# Replacements in a minibinder against a DUF4376 domain-containing protein

An arginine stood out from a largely nonpolar helical face of the target, a DUF4376 domain-containing protein. Against this face lay a 63-residue minibinder, two helices joined by a loop. All structures and effects described here came from calculation, and none from experiment.

Target sequence: MTVIRRDTAPADERVAAATAADDRAFRDVVNAERTRRLTLGVDVDIPGYGWVALEGREQDQRGILGLRIEAETRVGDADQTPFPFMDREDVAHSLTPAQMVALARLGQAWVQLVFAASWAIKAADPRPADPTDDALWPPNARRPV

Starting binder: MRREALRKAYDAVLSDYRSFAALGDSSPSPSSSFYEILDYYERLLAALSRALEAIEREEARQA

Predicted starting complex, target first:
Amino acid sequence: MTVIRRDTAPADERVAAATAADDRAFRDVVNAERTRRLTLGVDVDIPGYGWVALEGREQDQRGILGLRIEAETRVGDADQTPFPFMDREDVAHSLTPAQMVALARLGQAWVQLVFAASWAIKAADPRPADPTDDALWPPNARRPV
Amino acid sequence: MRREALRKAYDAVLSDYRSFAALGDSSPSPSSSFYEILDYYERLLAALSRALEAIEREEARQA
């Protein structure tokens, strides 16, 4: 059955399409900001060691997961063999297995929070006027000077 | 539905928060990074909780 509508039906369809396009554009801005913040990374202060400059790109996240798994194994085996780790600023670190676990847990928590922030921003009502506002995101912390 | 997705996000963040907070119980001297991340977890959970309460109030007003 074909329903013939007054001229308002095409206007309603145009409003719905414009709203969908606006929603998609907003989500794209939020996703781009998430990627920018992950790429900038975060400095983390490791108990008993000091500051390490982490990158948060997808490949860096996978690398940290692998190091965490091996470090947890060494902790369980009471193996103190240290981990070499090259950071975002090309500083070479030598971390005990416990320090490597701490680095990975801090970094992974920060990455999870960047993703969770993007979800919270997308779900917000009213929509934030500036989705790039620093207050909305976990900090891209930097070691103190 | 928006409420269901938001509830799932809240529950996931809460679960991760509890696991992360437990690190402080096992460390005699947690770092500044631990407290900074913990603070953001708590702020994010508060924001998600307020969003859920607002949706629930709107749905109750329409019932």

The binder's first helix ran past target Arg105, its loop met Asp45 and Pro47, and its second helix covered Leu106, Ala109 and Leu113. Each mutant was made from, and compared with, the best design so far.

## p.Leu23Phe

Binder Leu23, in the first helix, packed against target Arg105. With phenylalanine there, predicted binding was improved, and the replacement was carried forward. The ring kept Arg105 and reached Ala102, probably covering more nonpolar surface. Elsewhere, binder Asp16 gained contact with target Gln112, while binder Tyr40 left target Leu136.

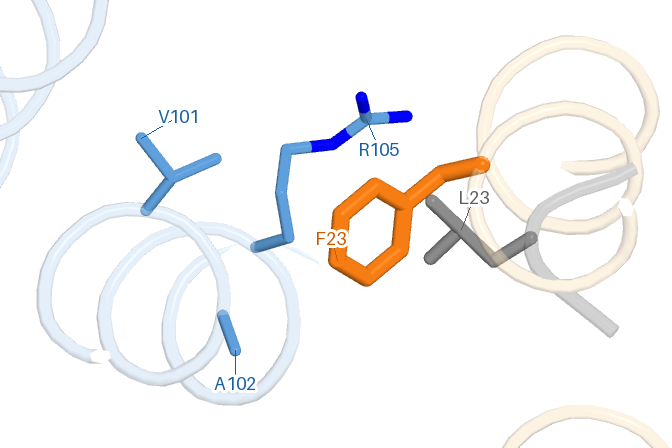
p.Leu23Phe beside target Val101, Ala102 and Arg105, with the old side chain gray, the new one orange and target residues blue. These views use one predicted model apiece and draw its polar contacts as dashes; the description keeps to bonds found in a majority of the models.

## p.Tyr41Phe and p.Glu58Gln

In the binder's second helix, Tyr41 rested on target Ala109 and Leu113, whereas Glu58 had no steady contact. The mutant scored far below the best design so far. It could not be placed confidently, and the lost hydroxyl could not be separated from the lost charge as a cause.

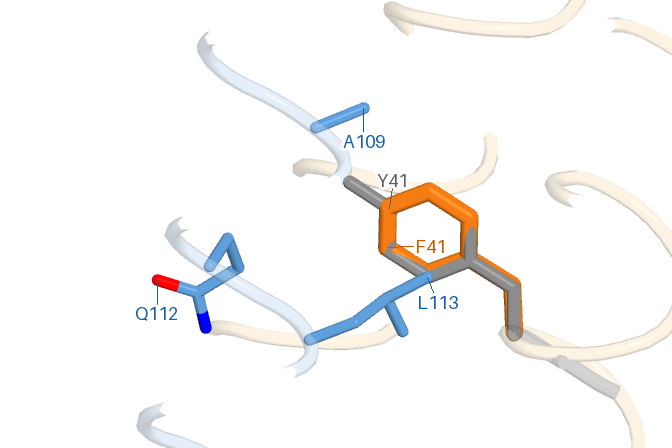
p.Tyr41Phe, laid onto the earlier pose, near target Ala109, Gln112 and Leu113.

## p.Phe20Met and p.Ser31Asn

Binder Phe20, in the first helix, lay against target Leu106 and Ala109. Ser31, in the binder's loop, hydrogen-bonded to the backbone of target Asp45 and packed against Asp45 and Pro47. Predicted binding was greatly reduced, and no reliable pose emerged. Either flexible methionine or bulkier asparagine might have disturbed the fit.

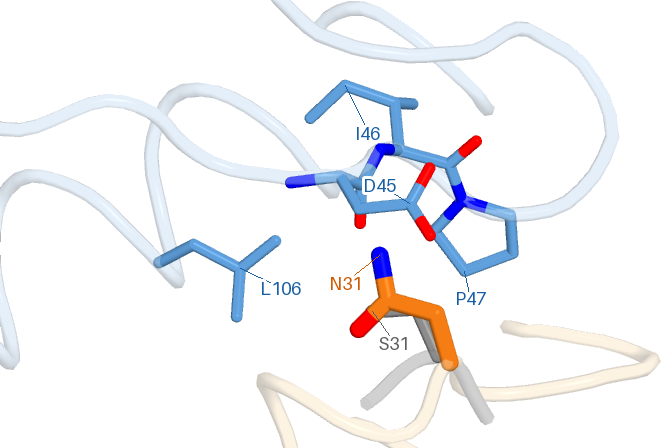
p.Ser31Asn, laid onto the earlier pose, near target Asp45, Ile46, Pro47 and Leu106.

## p.Ser32Val

Binder Ser32, at the start of the second helix, only grazed target Asp45 and Trp51. Valine brought a large predicted loss and an uncertain pose. Such slight contacts did not explain this, although a branched, nonpolar side chain may have suited the beginning of a helix less well than serine.

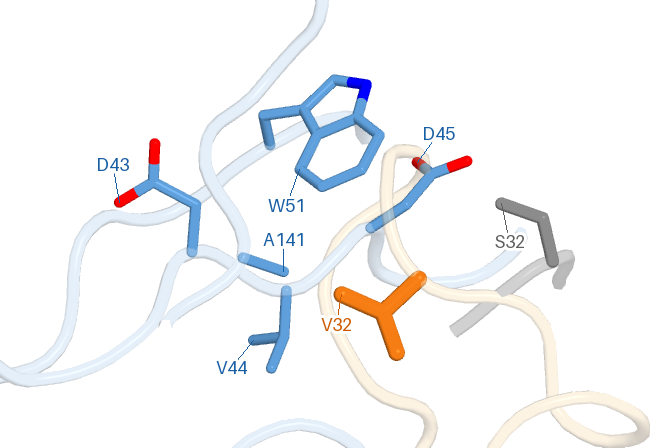
p.Ser32Val, laid onto the earlier pose, near target Asp43, Val44, Asp45 and Trp51.

## p.Ser27Ile and p.Ile55Leu

Neither Ser27, in the binder's loop, nor Ile55, in its second helix, touched the target steadily. This mutant scored above the best design so far, and both replacements were retained. Ile27 packed against target Pro47, binder Ile37 gained target Ala109, and Leu55 made no steady contact. Nonpolar packing on the proline ring was a plausible reason, but neither replacement was tested alone.

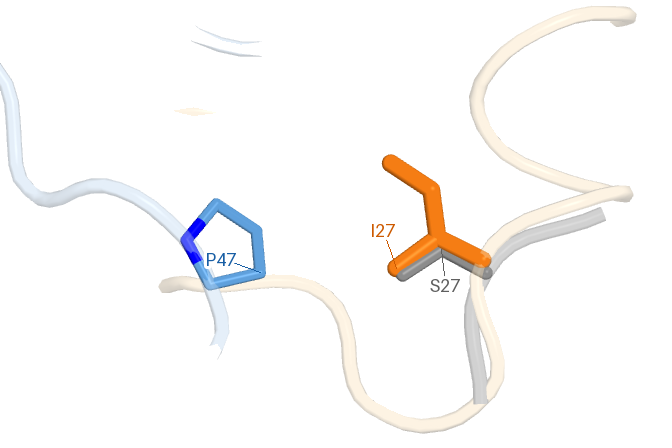
p.Ser27Ile beside target Pro47.

## p.Asp16Leu and p.Ser31Asn

Binder Asp16, in the first helix, now hydrogen-bonded to and packed against target Gln112, while binder Ser31 met Asp45 and Pro47. Predicted binding fell sharply, leaving no dependable pose. A leucine side chain cannot hydrogen-bond to glutamine, but its share of the loss could not be distinguished from that of Asn31.

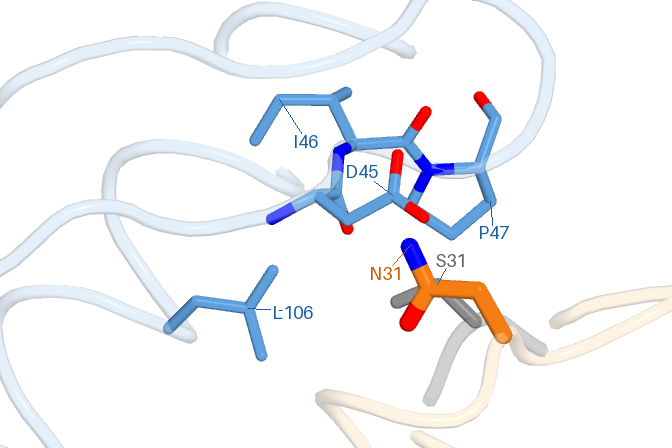
p.Ser31Asn, laid onto the earlier pose, with target Asp45, Ile46, Pro47 and Leu106.

## p.Phe20Met and p.Tyr41Phe

Binder Phe20 and Tyr41 converged on target Ala109 from opposite helices, also touching Leu106 and Leu113, respectively. The result was a large predicted loss. No pose was assigned with confidence, and either replacement might have upset the aromatic packing around this small alanine.

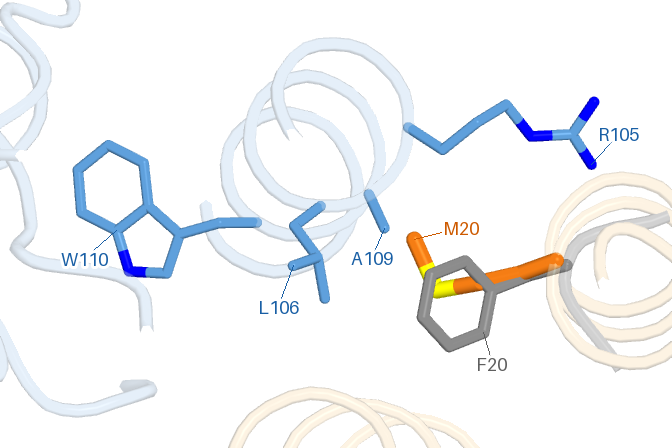
p.Phe20Met, laid onto the earlier pose, near target Arg105, Leu106, Ala109 and Trp110.

## p.Tyr41Phe and p.Leu44Val

Binder Tyr41 covered target Ala109 and Leu113; one helical turn later, Leu44 lay on Leu113, Ala116 and Ala117. The pair scored far below the best design so far, and its placement was unresolved. Shorter valine might have failed to reach the alanines, although the change at position 41 could have sufficed.

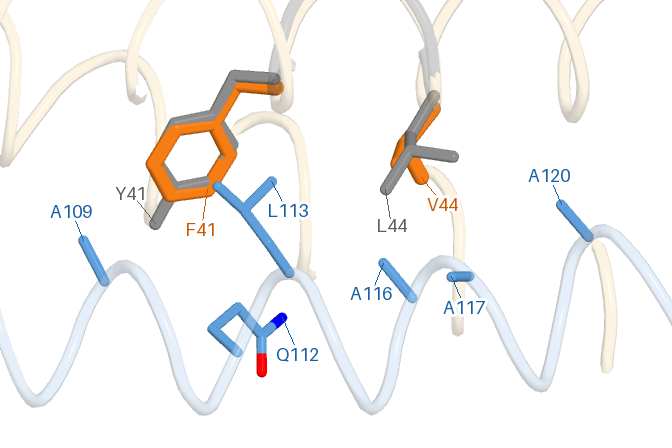
p.Leu44Val and p.Tyr41Phe, laid onto the earlier pose, along target Ala109, Leu113, Ala116 and Ala117.

## p.Phe20His and p.Phe23Tyr

Binder Phe20 touched target Leu106 and Ala109, and Phe23 by now lay across Val101, Ala102 and Arg105. With both rings made more polar, predicted binding was reduced. The pose shifted: His20 had no steady contact, and Tyr23 met Pro47, Arg105 and Leu106. Despite some new contacts elsewhere, binder Ser31 lost its hydrogen bond to target Asp45, and binder Val13 left target Trp119. This greasy patch probably favored nonpolar rings, though neither replacement could be singled out.

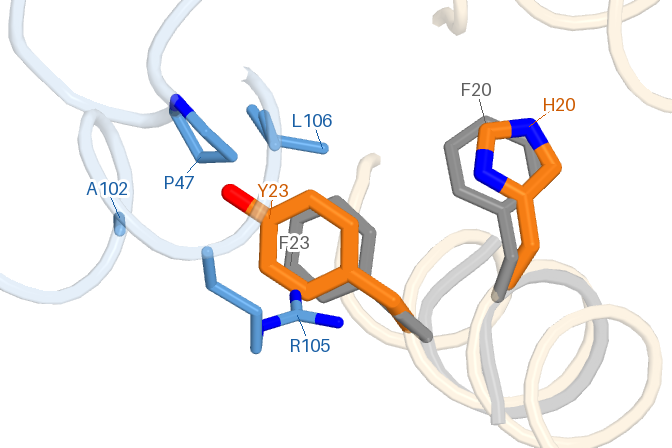
p.Phe23Tyr and p.Phe20His, with the old binder laid onto the new pose, near target Pro47, Ala102, Arg105 and Leu106.

## p.Arg61Ala

Arg61, near the end of the binder's second helix, had no steady target contact. Alanine left predicted binding essentially unchanged and was not adopted. It too stayed clear of the target, the likely reason for its small effect, although binder Phe34 picked up contacts with target Pro47 and Leu106.

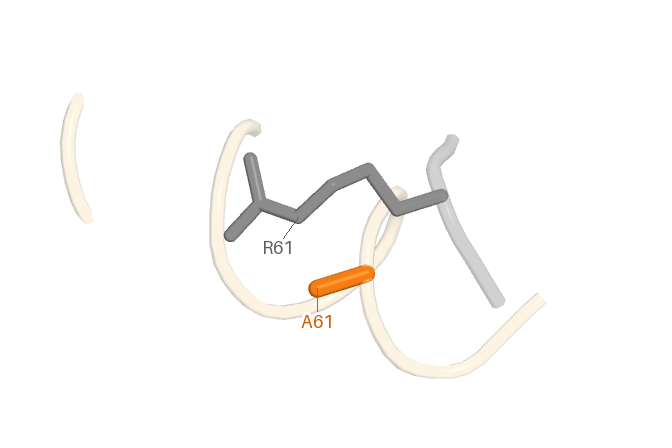
p.Arg61Ala, with no target residue close enough to be drawn.

## p.Ser31Asn and p.Tyr40Ser

Binder Ser31 bonded to the backbone of target Asp45, and Tyr40, in the binder's second helix, spanned target Leu113, Pro138 and Pro139. A large predicted loss followed, without a trustworthy pose. Serine could hardly have replaced a ring lying against two prolines, but Asn31 confounded the comparison.

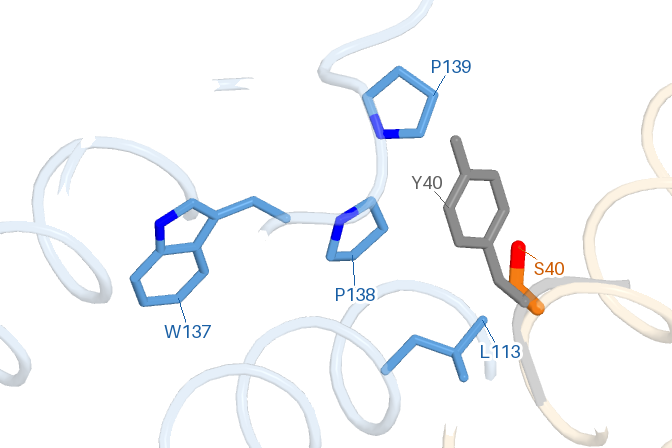
p.Tyr40Ser, laid onto the earlier pose, near target Leu113, Trp137, Pro138 and Pro139.

## p.Tyr41Phe

Here the only change was removal of the hydroxyl from binder Tyr41, which packed on target Ala109 and Leu113. Predicted binding was greatly reduced. The binder took a different pose, in which Phe41 had no steady contact. This replacement could thus have accounted for the losses in the earlier pairs containing it. No hydrogen bond from Tyr41 to the target had been seen, so the contacts did not explain why the hydroxyl mattered.

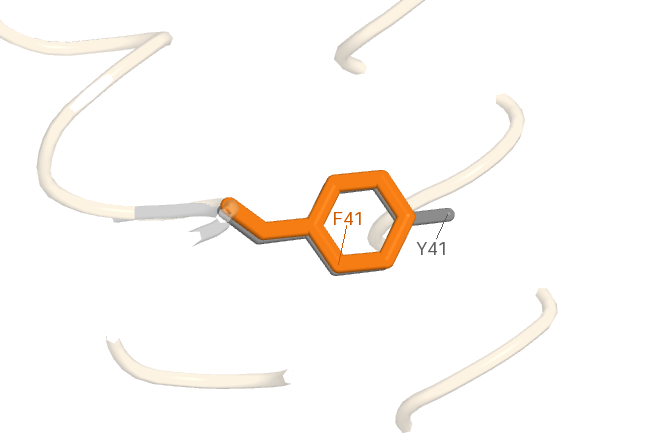
p.Tyr41Phe, with the old binder laid onto the new pose and no target residue near enough to be drawn.

## p.Ser31Asn

Binder Ser31, which met target Asp45 and Pro47, was now replaced alone. The mutant scored far below the best design so far. Asn31 preserved both the packing and the backbone hydrogen bond, but binder Phe23 lost target Val101 and binder Ser33 lost target Val44. The larger side chain may have nudged its neighbors away, and could have contributed to the losses in earlier pairs.

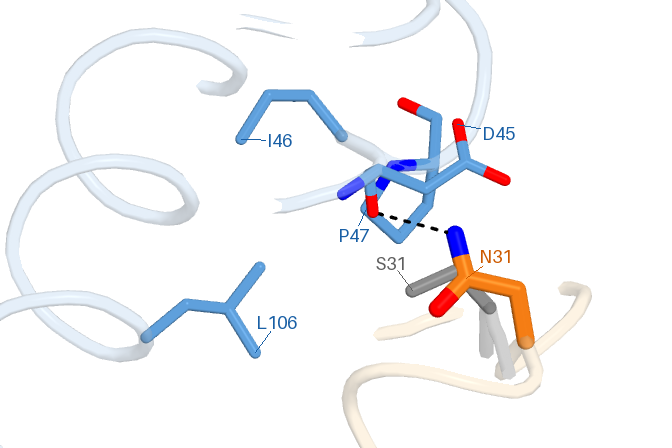
p.Ser31Asn beside target Asp45, Ile46, Pro47 and Leu106.

## p.Val13Ile

Binder Val13, in the first helix, rested against target Trp119. Lengthening it by one carbon caused a large predicted loss. Ile13 contacted Ala116 instead of the tryptophan, suggesting that the extra bulk did not fit against the indole ring.

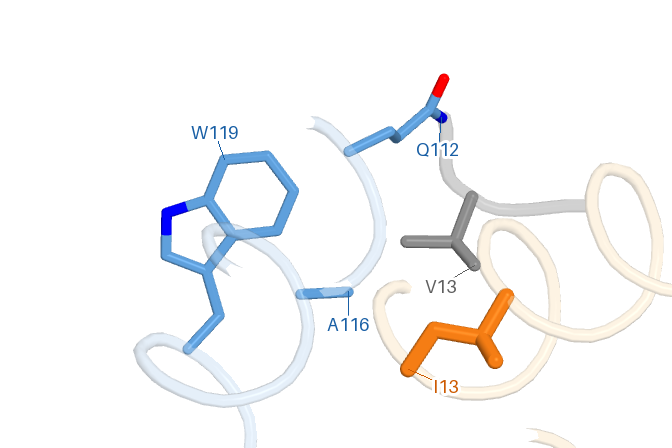
p.Val13Ile near target Gln112, Ala116 and Trp119.

## p.Ser31Asn and p.Glu58Gln

Binder Ser31 lay against target Asp45 and Pro47, while Glu58 lacked a steady partner. Predicted binding was reduced, though less severely than with p.Ser31Asn alone. Asn31 again kept the serine's contacts while those to target Val101 and Val44 disappeared. Gln58 made no steady contact, leaving the milder loss unexplained.

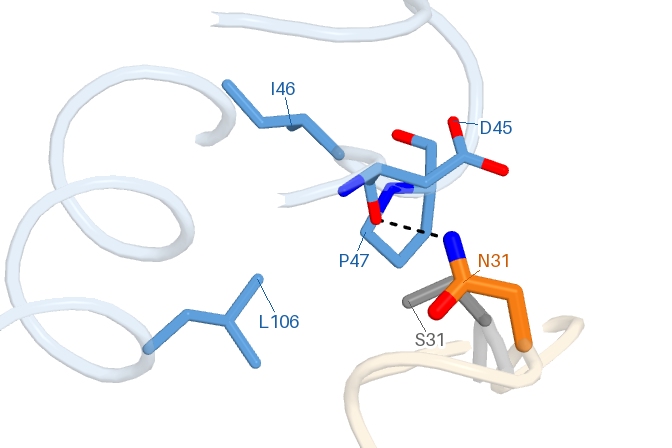
p.Ser31Asn with target Asp45, Ile46, Pro47 and Leu106.

## p.Arg2Lys

Arg2, at the start of the binder's first helix, made no lasting contact with the target. The mutant scored about level with the best design so far and was not kept. Lysine likewise found no partner, as might be expected of a charge-preserving exchange outside the interface.

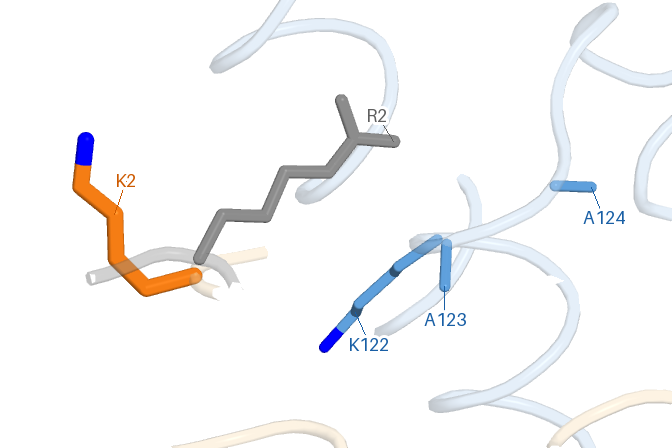
p.Arg2Lys near target Lys122, Ala123 and Ala124.

## The best design and what the target favored

The best design overall carried p.Leu23Phe, p.Ser27Ile and p.Ile55Leu. Its predicted binding was greatly improved over the starting binder's, and its interface was modelled with confidence.

Final binder: MRREALRKAYDAVLSDYRSFAAFGDSIPSPSSSFYEILDYYERLLAALSRALEALEREEARQA

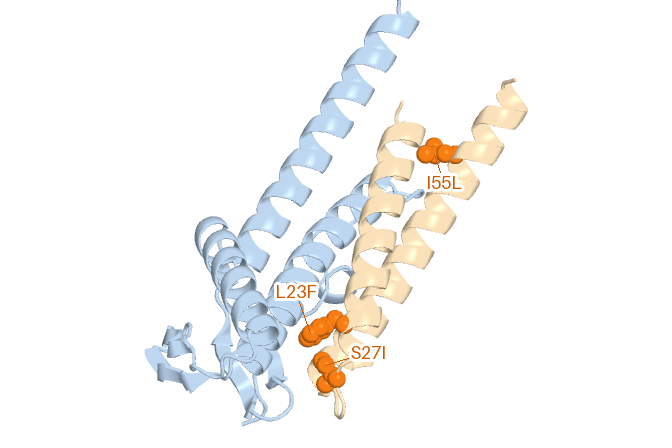
The final complex, with the target pale blue, the binder pale orange and side chains differing from the start as orange spheres.

The predictions favored nonpolar packing along the target helix: binder Phe23 over Val101, Ala102 and Arg105, Phe20 over Leu106 and Ala109, and compact Val13 against Trp119. From the second helix, binder Tyr41 and Leu44 covered target Leu113 and nearby alanines, while Tyr40 reached Pro138 and Pro139. Binder Ile27 added packing on target Pro47. Support for positions 20, 27, 40 and 44 came only from contacts and paired replacements.

Small serines were favored at binder positions 31 and 32, beside the target's Asp45 strand. Binder Ser31 and Ser33 hydrogen-bonded to that backbone, Asp16 to target Gln112 and Ser19 to target Arg105, although positions 19 and 33 were never varied. Binder Leu6, Ile37 and Leu48 supplied further, untested packing.

The replacements tried at positions 2 and 61 made little difference. The predictions argued against enlarging Val13, Ser31 or Ser32, removing the Tyr41 hydroxyl, or making the rings at positions 20 and 23 polar together.